Researcher: This site on the Lcl C-terminal domain-containing protein from Campylobacterales mixes exposed hydrophobic side chains with charged ones. How can a nanobody cover the greasy parts without leaving a buried charge or backbone group unpaired?

The target sequence is: MKRITATTLLCTTLLFAASSKIDDKTGLIWQDDQNMQQEFSYEKAKTYCENLKVDGYTDWRLPTLKELATILDLRVDRPALKPGFNIRLSERFWTATPNAAKPKEAWVISFSYGEIESYPVRREYNVRCVRNAKKRK

The starting nanobody is: QVQLQESGGGLVQAGGSLRLSCAGSGRLSSSLAIAWFRQAPGKEREFVSSIRLSDGSTVYRDSVKGRFTIARDNAANAVYLQMNSLKPEDTAVYYCAATSKRELRTYWGQGTQVTVSS

Folding the sequences together gives this model.
Amino acid sequence: MKRITATTLLCTTLLFAASSKIDDKTGLIWQDDQNMQQEFSYEKAKTYCENLKVDGYTDWRLPTLKELATILDLRVDRPALKPGFNIRLSERFWTATPNAAKPKEAWVISFSYGEIESYPVRREYNVRCVRNAKKRK
Amino acid sequence: QVQLQESGGGLVQAGGSLRLSCAGSGRLSSSLAIAWFRQAPGKEREFVSSIRLSDGSTVYRDSVKGRFTIARDNAANAVYLQMNSLKPEDTAVYYCAATSKRELRTYWGQGTQVTVSS
């Protein structure tokens, strides 16, 4: 029955449902799981990304404000997110960019309506980790 | 950098109308999204309506659909919010906000008080 499958998939989803999405225009690879809703303080958000293992990759990090803004799309109605990304229930996402004018705050993008504001680092917001698609040494 | 100035707030009887205006200190670039938010005392700021200047698409909070209209006024370099059939629940300070993806910033106006008496 679908109810039993859904329960099993939820547990398995926590282990294997995380997926990634390549953004060809930027060369960035984004965390793109569907069902995880977990919020973190700023420092825990950074550590979460550094410890993330998705699709065989382990070089994840919290995106900068400039990087996260590349998936912000002000031309679409709620959410203000580029097409093809899985929607998260929580709307506000940490960036790795601190607010130089307010040292205890870091920049956040809200994908509900496209707001870009800074918030105190103790607040808890969502995270979408990123990695580079290609590295040359 | 964009500076925003709201105008048009005031006191009105329930069932009445007000028009709010959000004027930019400079050109309102087509790359901006302009939104109205409101905040009642002791409550969190909440979204009311938005317009994307690139294509004119609009979004409304469910509780204001059919009563409020957001539109661009190209001649005045402004965005307005027409508020009809006002209810006491619409009482709040209304803020205009502009989000620039190019500048990676949201700019806020100072706010204008709207008071709807029963």

Modeller: Every structure and outcome here is computed, and none comes from a binding experiment. Numbering is sequential along each chain and follows no antibody scheme. Each trial is compared with the template, meaning the best design so far.

Researcher: What does Leu104 to Trp do in the nanobody's CDR3 loop?

Modeller: Computed binding goes down sharply. Leucine rests against the target's helical Leu65 and Lys66, whereas the tryptophan variant cannot be placed reliably. The indole may be too large there. The template stays.

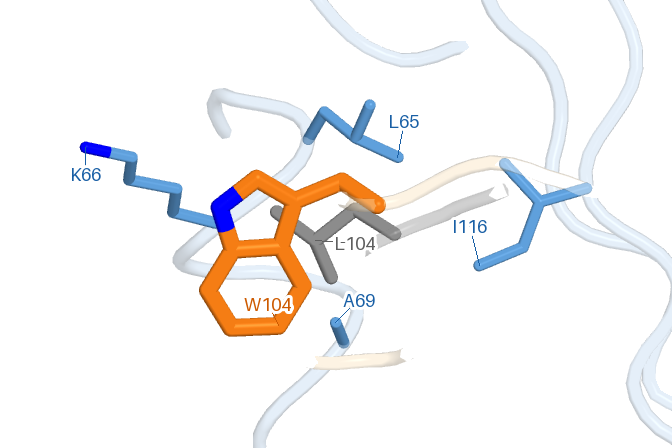
Leu104 to Trp, with the old side chain gray, the new one orange, and target Leu65, Lys66, Ala69 and Ile116 blue. Each close-up shows one of several predicted models, with close polar atoms joined by dashes; some don't hold up in repeat predictions, and the text doesn't count them.

Researcher: And Thr99 to Pro, also in CDR3?

Modeller: That is a poorer predicted binder and is dropped. Threonine touches target Leu74 and Ile116 and hydrogen-bonds to the Gly114 backbone; proline only leans on Gly114. Binder Arg52 and Thr106 also lose hydrogen bonds to the target backbone, suggesting that the rigid ring disturbs the wider fit.

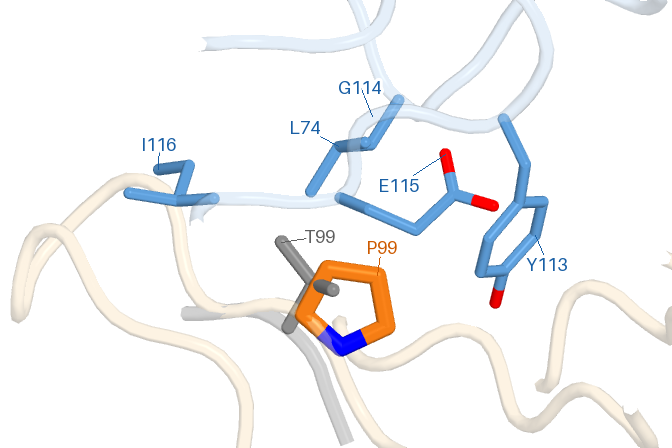
Thr99 to Pro beside target Leu74, Gly114 and Ile116.

Researcher: What about Ser30 to Asp in CDR1 with Lys101 to Leu in CDR3?

Modeller: The pair is superior by the score and enters the template. Position 30 has no steady contact either way. Lys101 hydrogen-bonds to the backbone of target Ala69 and Leu72, while leucine lies against Leu72 and Leu74. Hydrophobic contact plausibly outweighs the lost hydrogen bonds, including one from binder Thr99, but neither substitution is tested alone.

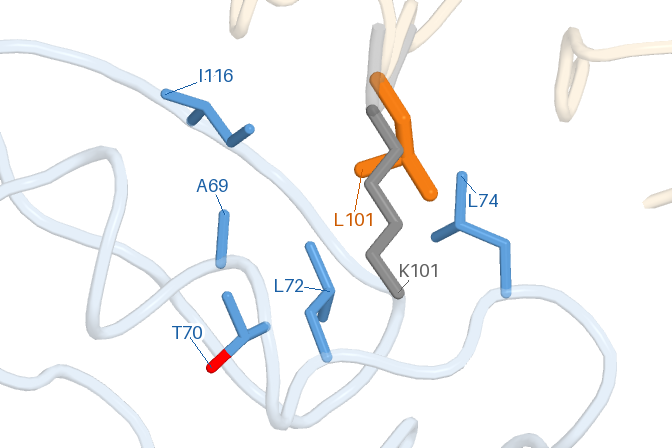
Lys101 to Leu near target Ala69, Leu72 and Leu74.

Researcher: How do Arg105 to Leu and Thr106 to Gln fare in CDR3?

Modeller: They give a far poorer predicted binder. In the template, which stays, Arg105 lies against target Trp107 and Thr106 hydrogen-bonds to the backbone of target Ile116. The variant has no dependable pose, so the cause is unresolved.

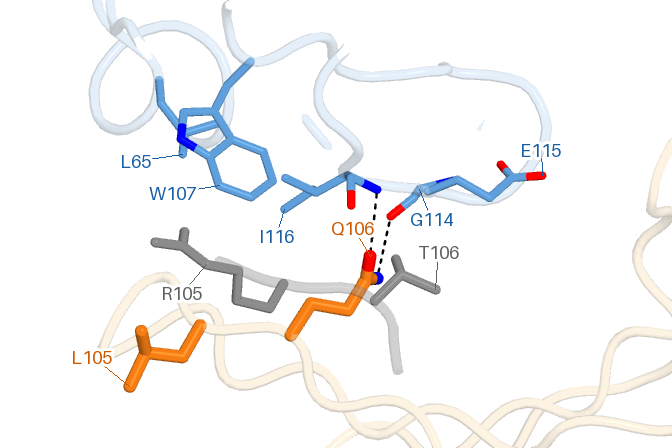
Arg105 to Leu and Thr106 to Gln beside target Trp107 and Ile116.

Researcher: What happens with Thr99 to Ile plus Leu101 to Tyr?

Modeller: Computed binding falls steeply, and neither is kept. The old pair covers target Leu72, Leu74 and Ile116; the new design finds no convincing placement. Enlarging both side chains might crowd that patch.

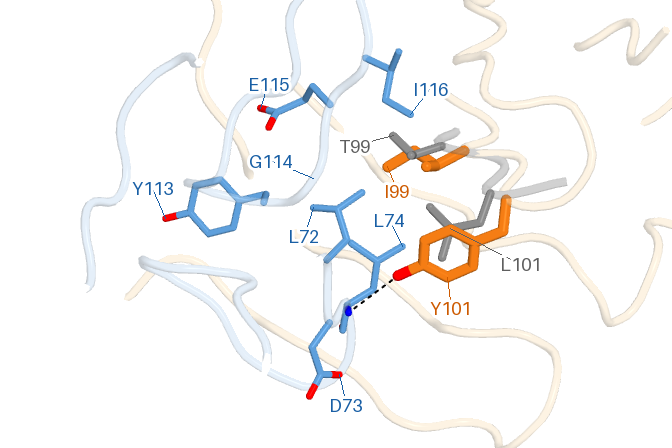
Thr99 to Ile and Leu101 to Tyr near target Leu72, Leu74 and Ile116.

Researcher: And Arg52 to Ile, in CDR2?

Modeller: Computed binding goes up, so Ile52 joins the template. It gives up arginine's hydrogen bond to the target Leu74 backbone but still touches Leu74 and Arg75, and binder Asp55 gains a salt bridge to that arginine. Removing a positive charge beside Arg75 probably helps, even though binder Arg61 and Asp62 now approach like charges on target Arg78 and Asp77.

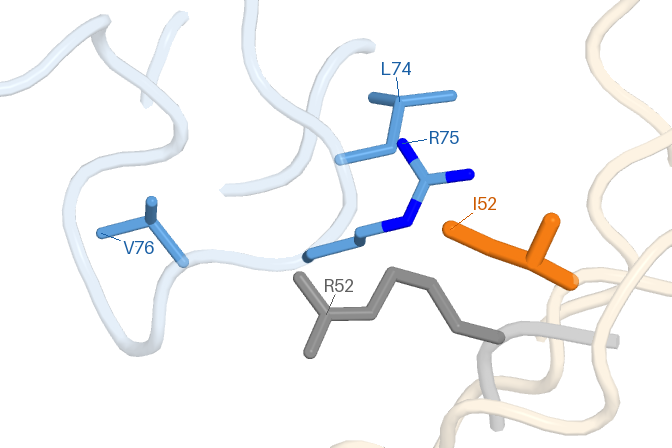
Arg52 to Ile beside target Leu74, Arg75 and Val76.

Researcher: What of Ser54 to Ile with Asp55 to Asn, in the same loop?

Modeller: This trial is inferior by the score, and the template stands. Ser54 grazes target Arg75 and Asp55 pairs with its charge, while neither replacement holds a contact. This trial alone cannot divide the blame.

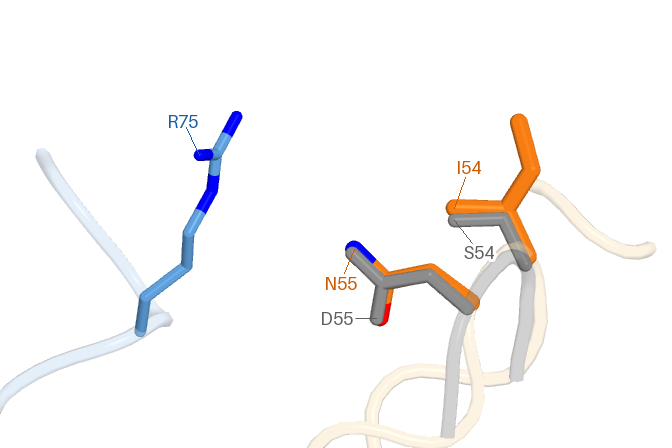
Ser54 to Ile and Asp55 to Asn near target Arg75.

Researcher: How about Asp55 to Leu with Leu104 to Gln?

Modeller: The result is a much poorer predicted binder and is discarded. Leu55 touches target Arg75 without a salt bridge. Gln104 keeps target Leu65 and Lys66 but loses Ile116. A polar amide may suit that largely greasy spot badly, though its effect is not isolated.

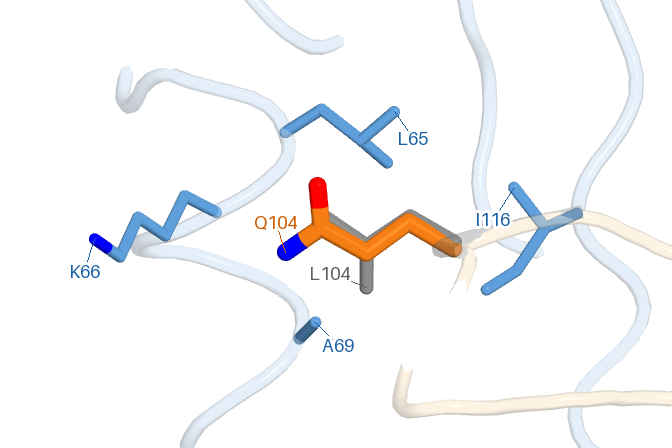
Leu104 to Gln among target Leu65, Lys66 and Ile116.

Researcher: What follows from Ala33 to Gly in CDR1 with Ile52 to Arg?

Modeller: Computed binding drops, so the template holds. Glycine loses alanine's faint touch on target Leu74. Arg52 hydrogen-bonds to the backbone of target Arg75 but brings two positive charges together. Repulsion is a plausible cost, and renewed contacts from binder Thr99 do not rescue the design.

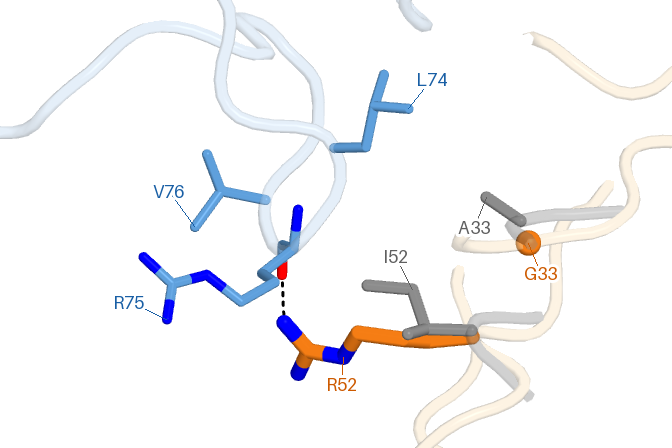
Ala33 to Gly and Ile52 to Arg near target Leu74 and Arg75, with the old binder laid onto the new pose.

Researcher: And Arg105 to Phe with Thr106 to Leu?

Modeller: That pair is far inferior by the score and is not kept. The pose shifts, Phe105 makes no lasting contact, and Leu106 takes over touching target Trp107. It also meets target Ile116, but without threonine's hydrogen bonds, suggesting that greasy contact cannot replace bonding to this strand's backbone.

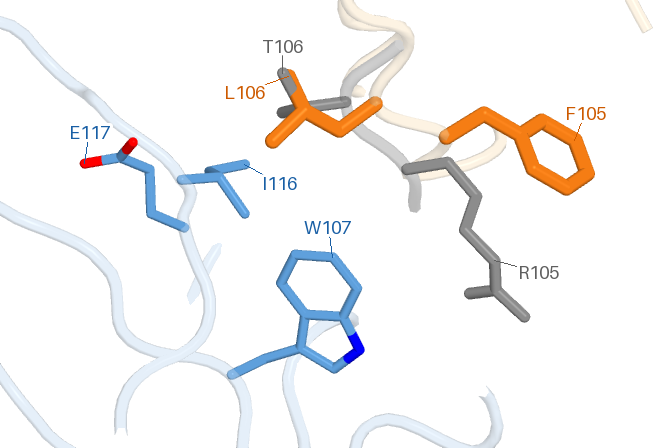
Arg105 to Phe and Thr106 to Leu near target Trp107 and Ile116, with the old binder laid onto the new pose.

Researcher: What about Gly56 to Asp in CDR2 with Leu101 to Arg?

Modeller: Computed binding is essentially unchanged, and the template stays. Position 56 has no stable contact before or after. Arg101 loses leucine's contact with target Leu74, while binder Leu104 gains target Ala69. The Leu101 contact therefore looks dispensable here.

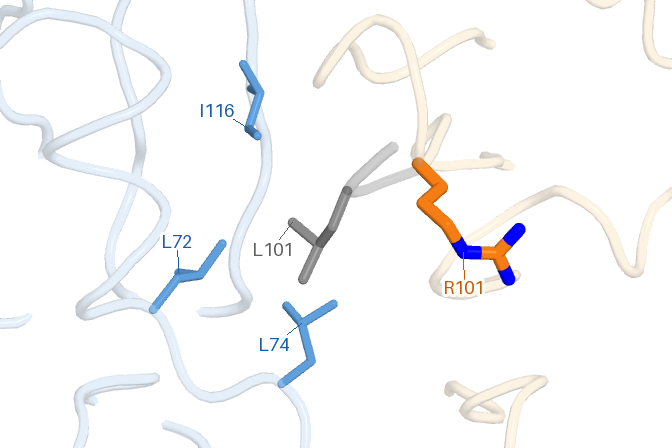
Leu101 to Arg beside target Leu72, Leu74 and Ile116.

Researcher: How does Ile52 to Leu with Ser54 to Phe do?

Modeller: It is about level by the score and is not adopted. Leu52 keeps target Arg75 but loses Leu74, and Phe54 loses serine's slight touch on Arg75. Either aliphatic side chain seems acceptable at 52.

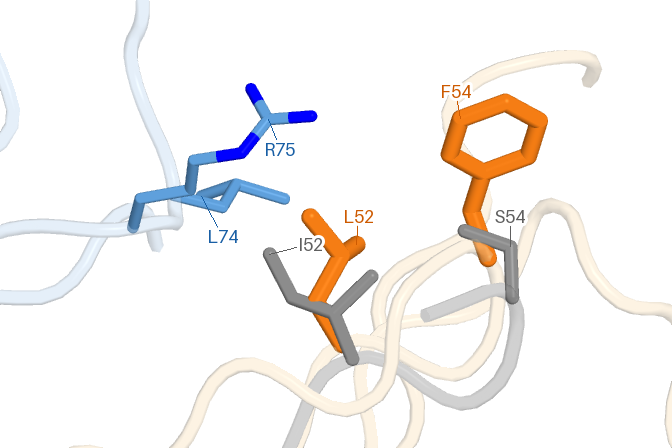
Ile52 to Leu and Ser54 to Phe beside target Leu74 and Arg75.

Researcher: And Asp55 to Glu with Thr106 to Ser?

Modeller: This is a comparable predicted binder, leaving the template in place. Glutamate preserves the salt bridge to target Arg75. Serine loses the backbone-to-backbone bond with target Ile116, yet still touches it and keeps another hydrogen bond to its backbone. Both retain much of the original chemistry.

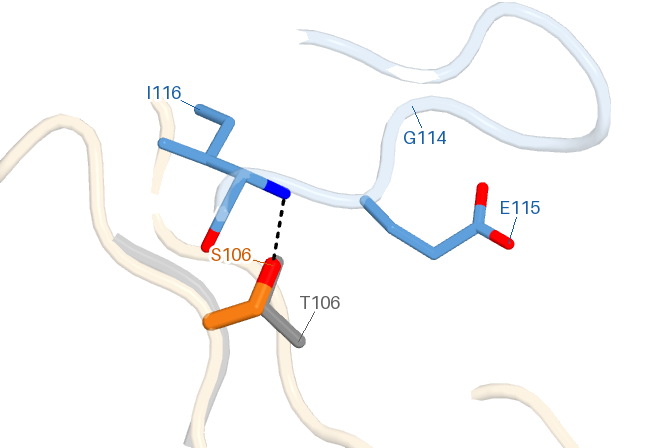
Thr106 to Ser beside target Gly114, Glu115 and Ile116.

Researcher: What do Leu101 to Phe and Leu104 to Glu give?

Modeller: Computed binding goes down a long way, and both are dropped. Phe101 reaches beyond target Leu74 to Ala69, Leu72 and Ile116. Glu104 gains a salt bridge to target Lys66 but loses Ile116. The added contacts do not explain the fall; stripping water from a carboxylate beside hydrophobic residues might, as might crowding by the ring.

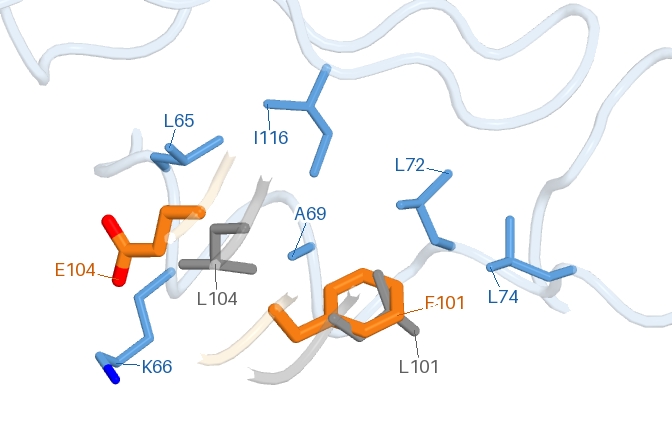
Leu101 to Phe and Leu104 to Glu among target Leu65, Lys66, Leu74 and Ile116.

Researcher: What does Asp55 to Asn do by itself?

Modeller: Computed binding holds steady, and the template keeps aspartate. The salt bridge to target Arg75 dwindles to a glancing contact, so it appears to contribute little. The earlier loss with Ile54 and Asn55 thus points to Ile54 or to the combination.

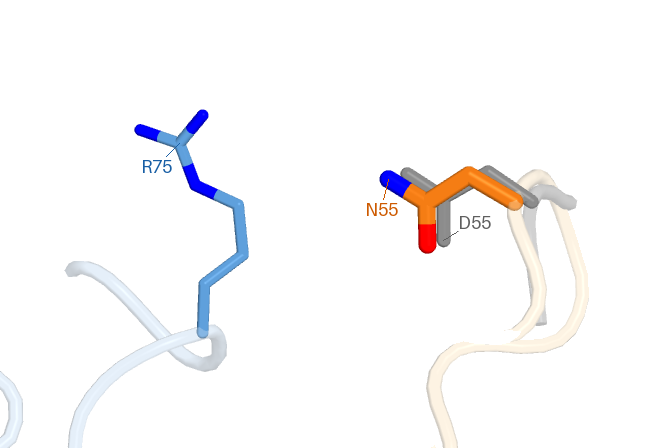
Asp55 to Asn beside target Arg75.

Researcher: And Ile52 to Arg with Leu101 to Tyr?

Modeller: Together they make a poorer predicted binder and are set aside. Tyr101 adds target Leu72 to the Leu74 contact. Arg52 loses Leu74 and puts its charge by target Arg75, while binder Asp55 loses its salt bridge. Repulsion again fits, although tyrosine may share the cost.

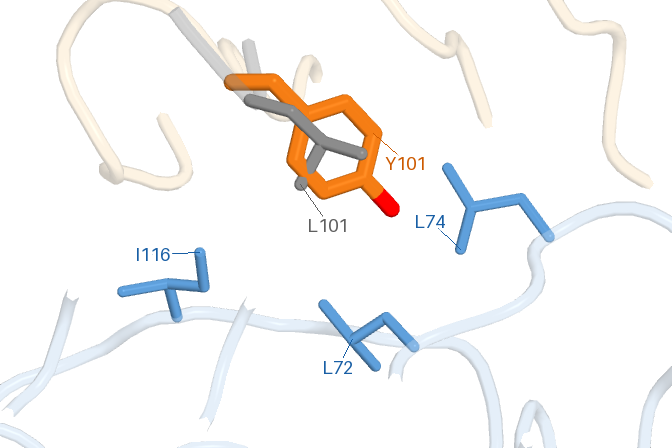
Leu101 to Tyr near target Leu72, Leu74 and Ile116.

Researcher: How does Arg105 to Lys fare?

Modeller: By the score it is roughly equal, so arginine stays. Lysine leaves target Trp107 and only brushes Ile116, implying that the Trp107 contact is not essential.

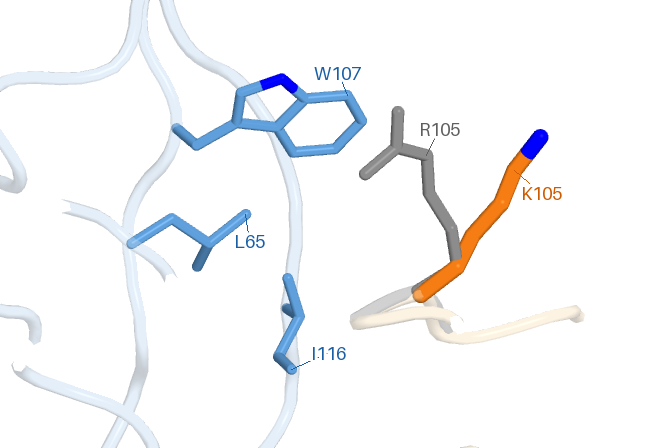
Arg105 to Lys near target Leu65, Trp107 and Ile116.

Researcher: What about Thr99 to Ile with Arg102 to Phe, both in CDR3?

Modeller: This is a better predicted binder, and both are carried forward. Threonine only skims target Leu74, Gly114 and Ile116, whereas isoleucine settles against Tyr113 and Gly114. Binder Glu44 gains a salt bridge to target Arg92, binder Ser50 a hydrogen bond to Tyr113, and binder Phe47 contact with Asp77. Binder Thr106 loses its packing and backbone-to-backbone bond with Ile116. Position 102 has no steady contact either way but could shape the loop, so the credit belongs to the pair.

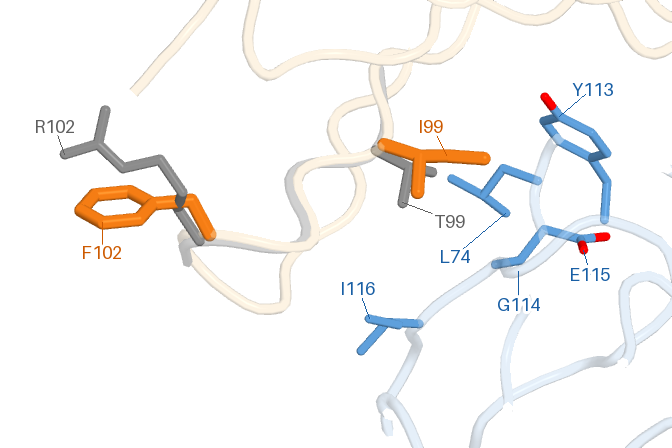
Thr99 to Ile and Arg102 to Phe, shown with target Leu74, Tyr113, Gly114 and Ile116.

Researcher: Which design is best overall?

Modeller: That one, a far better predicted binder than the start, with a confidently modelled interface. It carries Ser30 to Asp, Arg52 to Ile, Thr99 to Ile, Lys101 to Leu and Arg102 to Phe.

Its sequence is: QVQLQESGGGLVQAGGSLRLSCAGSGRLSDSLAIAWFRQAPGKEREFVSSIILSDGSTVYRDSVKGRFTIARDNAANAVYLQMNSLKPEDTAVYYCAAISLFELRTYWGQGTQVTVSS

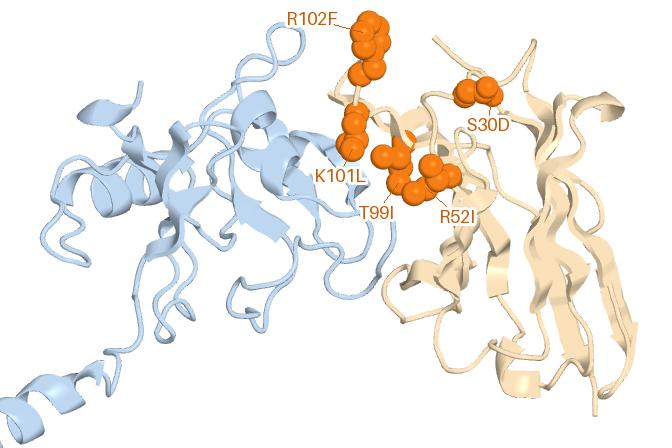
The final complex, with the target pale blue, the binder pale orange and side chains that differ from the start as orange spheres.

Researcher: So what does this target want from a binder?

Modeller: The predictions favor medium-sized aliphatic side chains: isoleucine or leucine at binder position 52 beside target Arg75, and leucine at 104 against target Leu65, Lys66 and Ile116. Leucine at 101 suits target Leu74 but seems less critical. Isoleucine at 99, against target Tyr113 and Gly114, is favored alongside Phe102, though not with Tyr101 in an earlier template. At 106, threonine or serine keeps a hydrogen bond to the target Ile116 backbone.

Around these, binder Phe37, Phe47, Val59 and Trp108 add packing, Ser50 bonds to target Tyr113, and binder Glu44 and Arg45 pair with target Arg92 and Glu117, all untested by substitution. Binder position 55 accepts aspartate, glutamate or asparagine, and 105 arginine or lysine.

The predictions disfavor arginine at 52, proline at 99 and tryptophan at 104. On paired evidence only, they also disfavor aromatics at 101, glutamine or glutamate at 104, and a hydrophobic residue at 105 combined with a larger one at 106.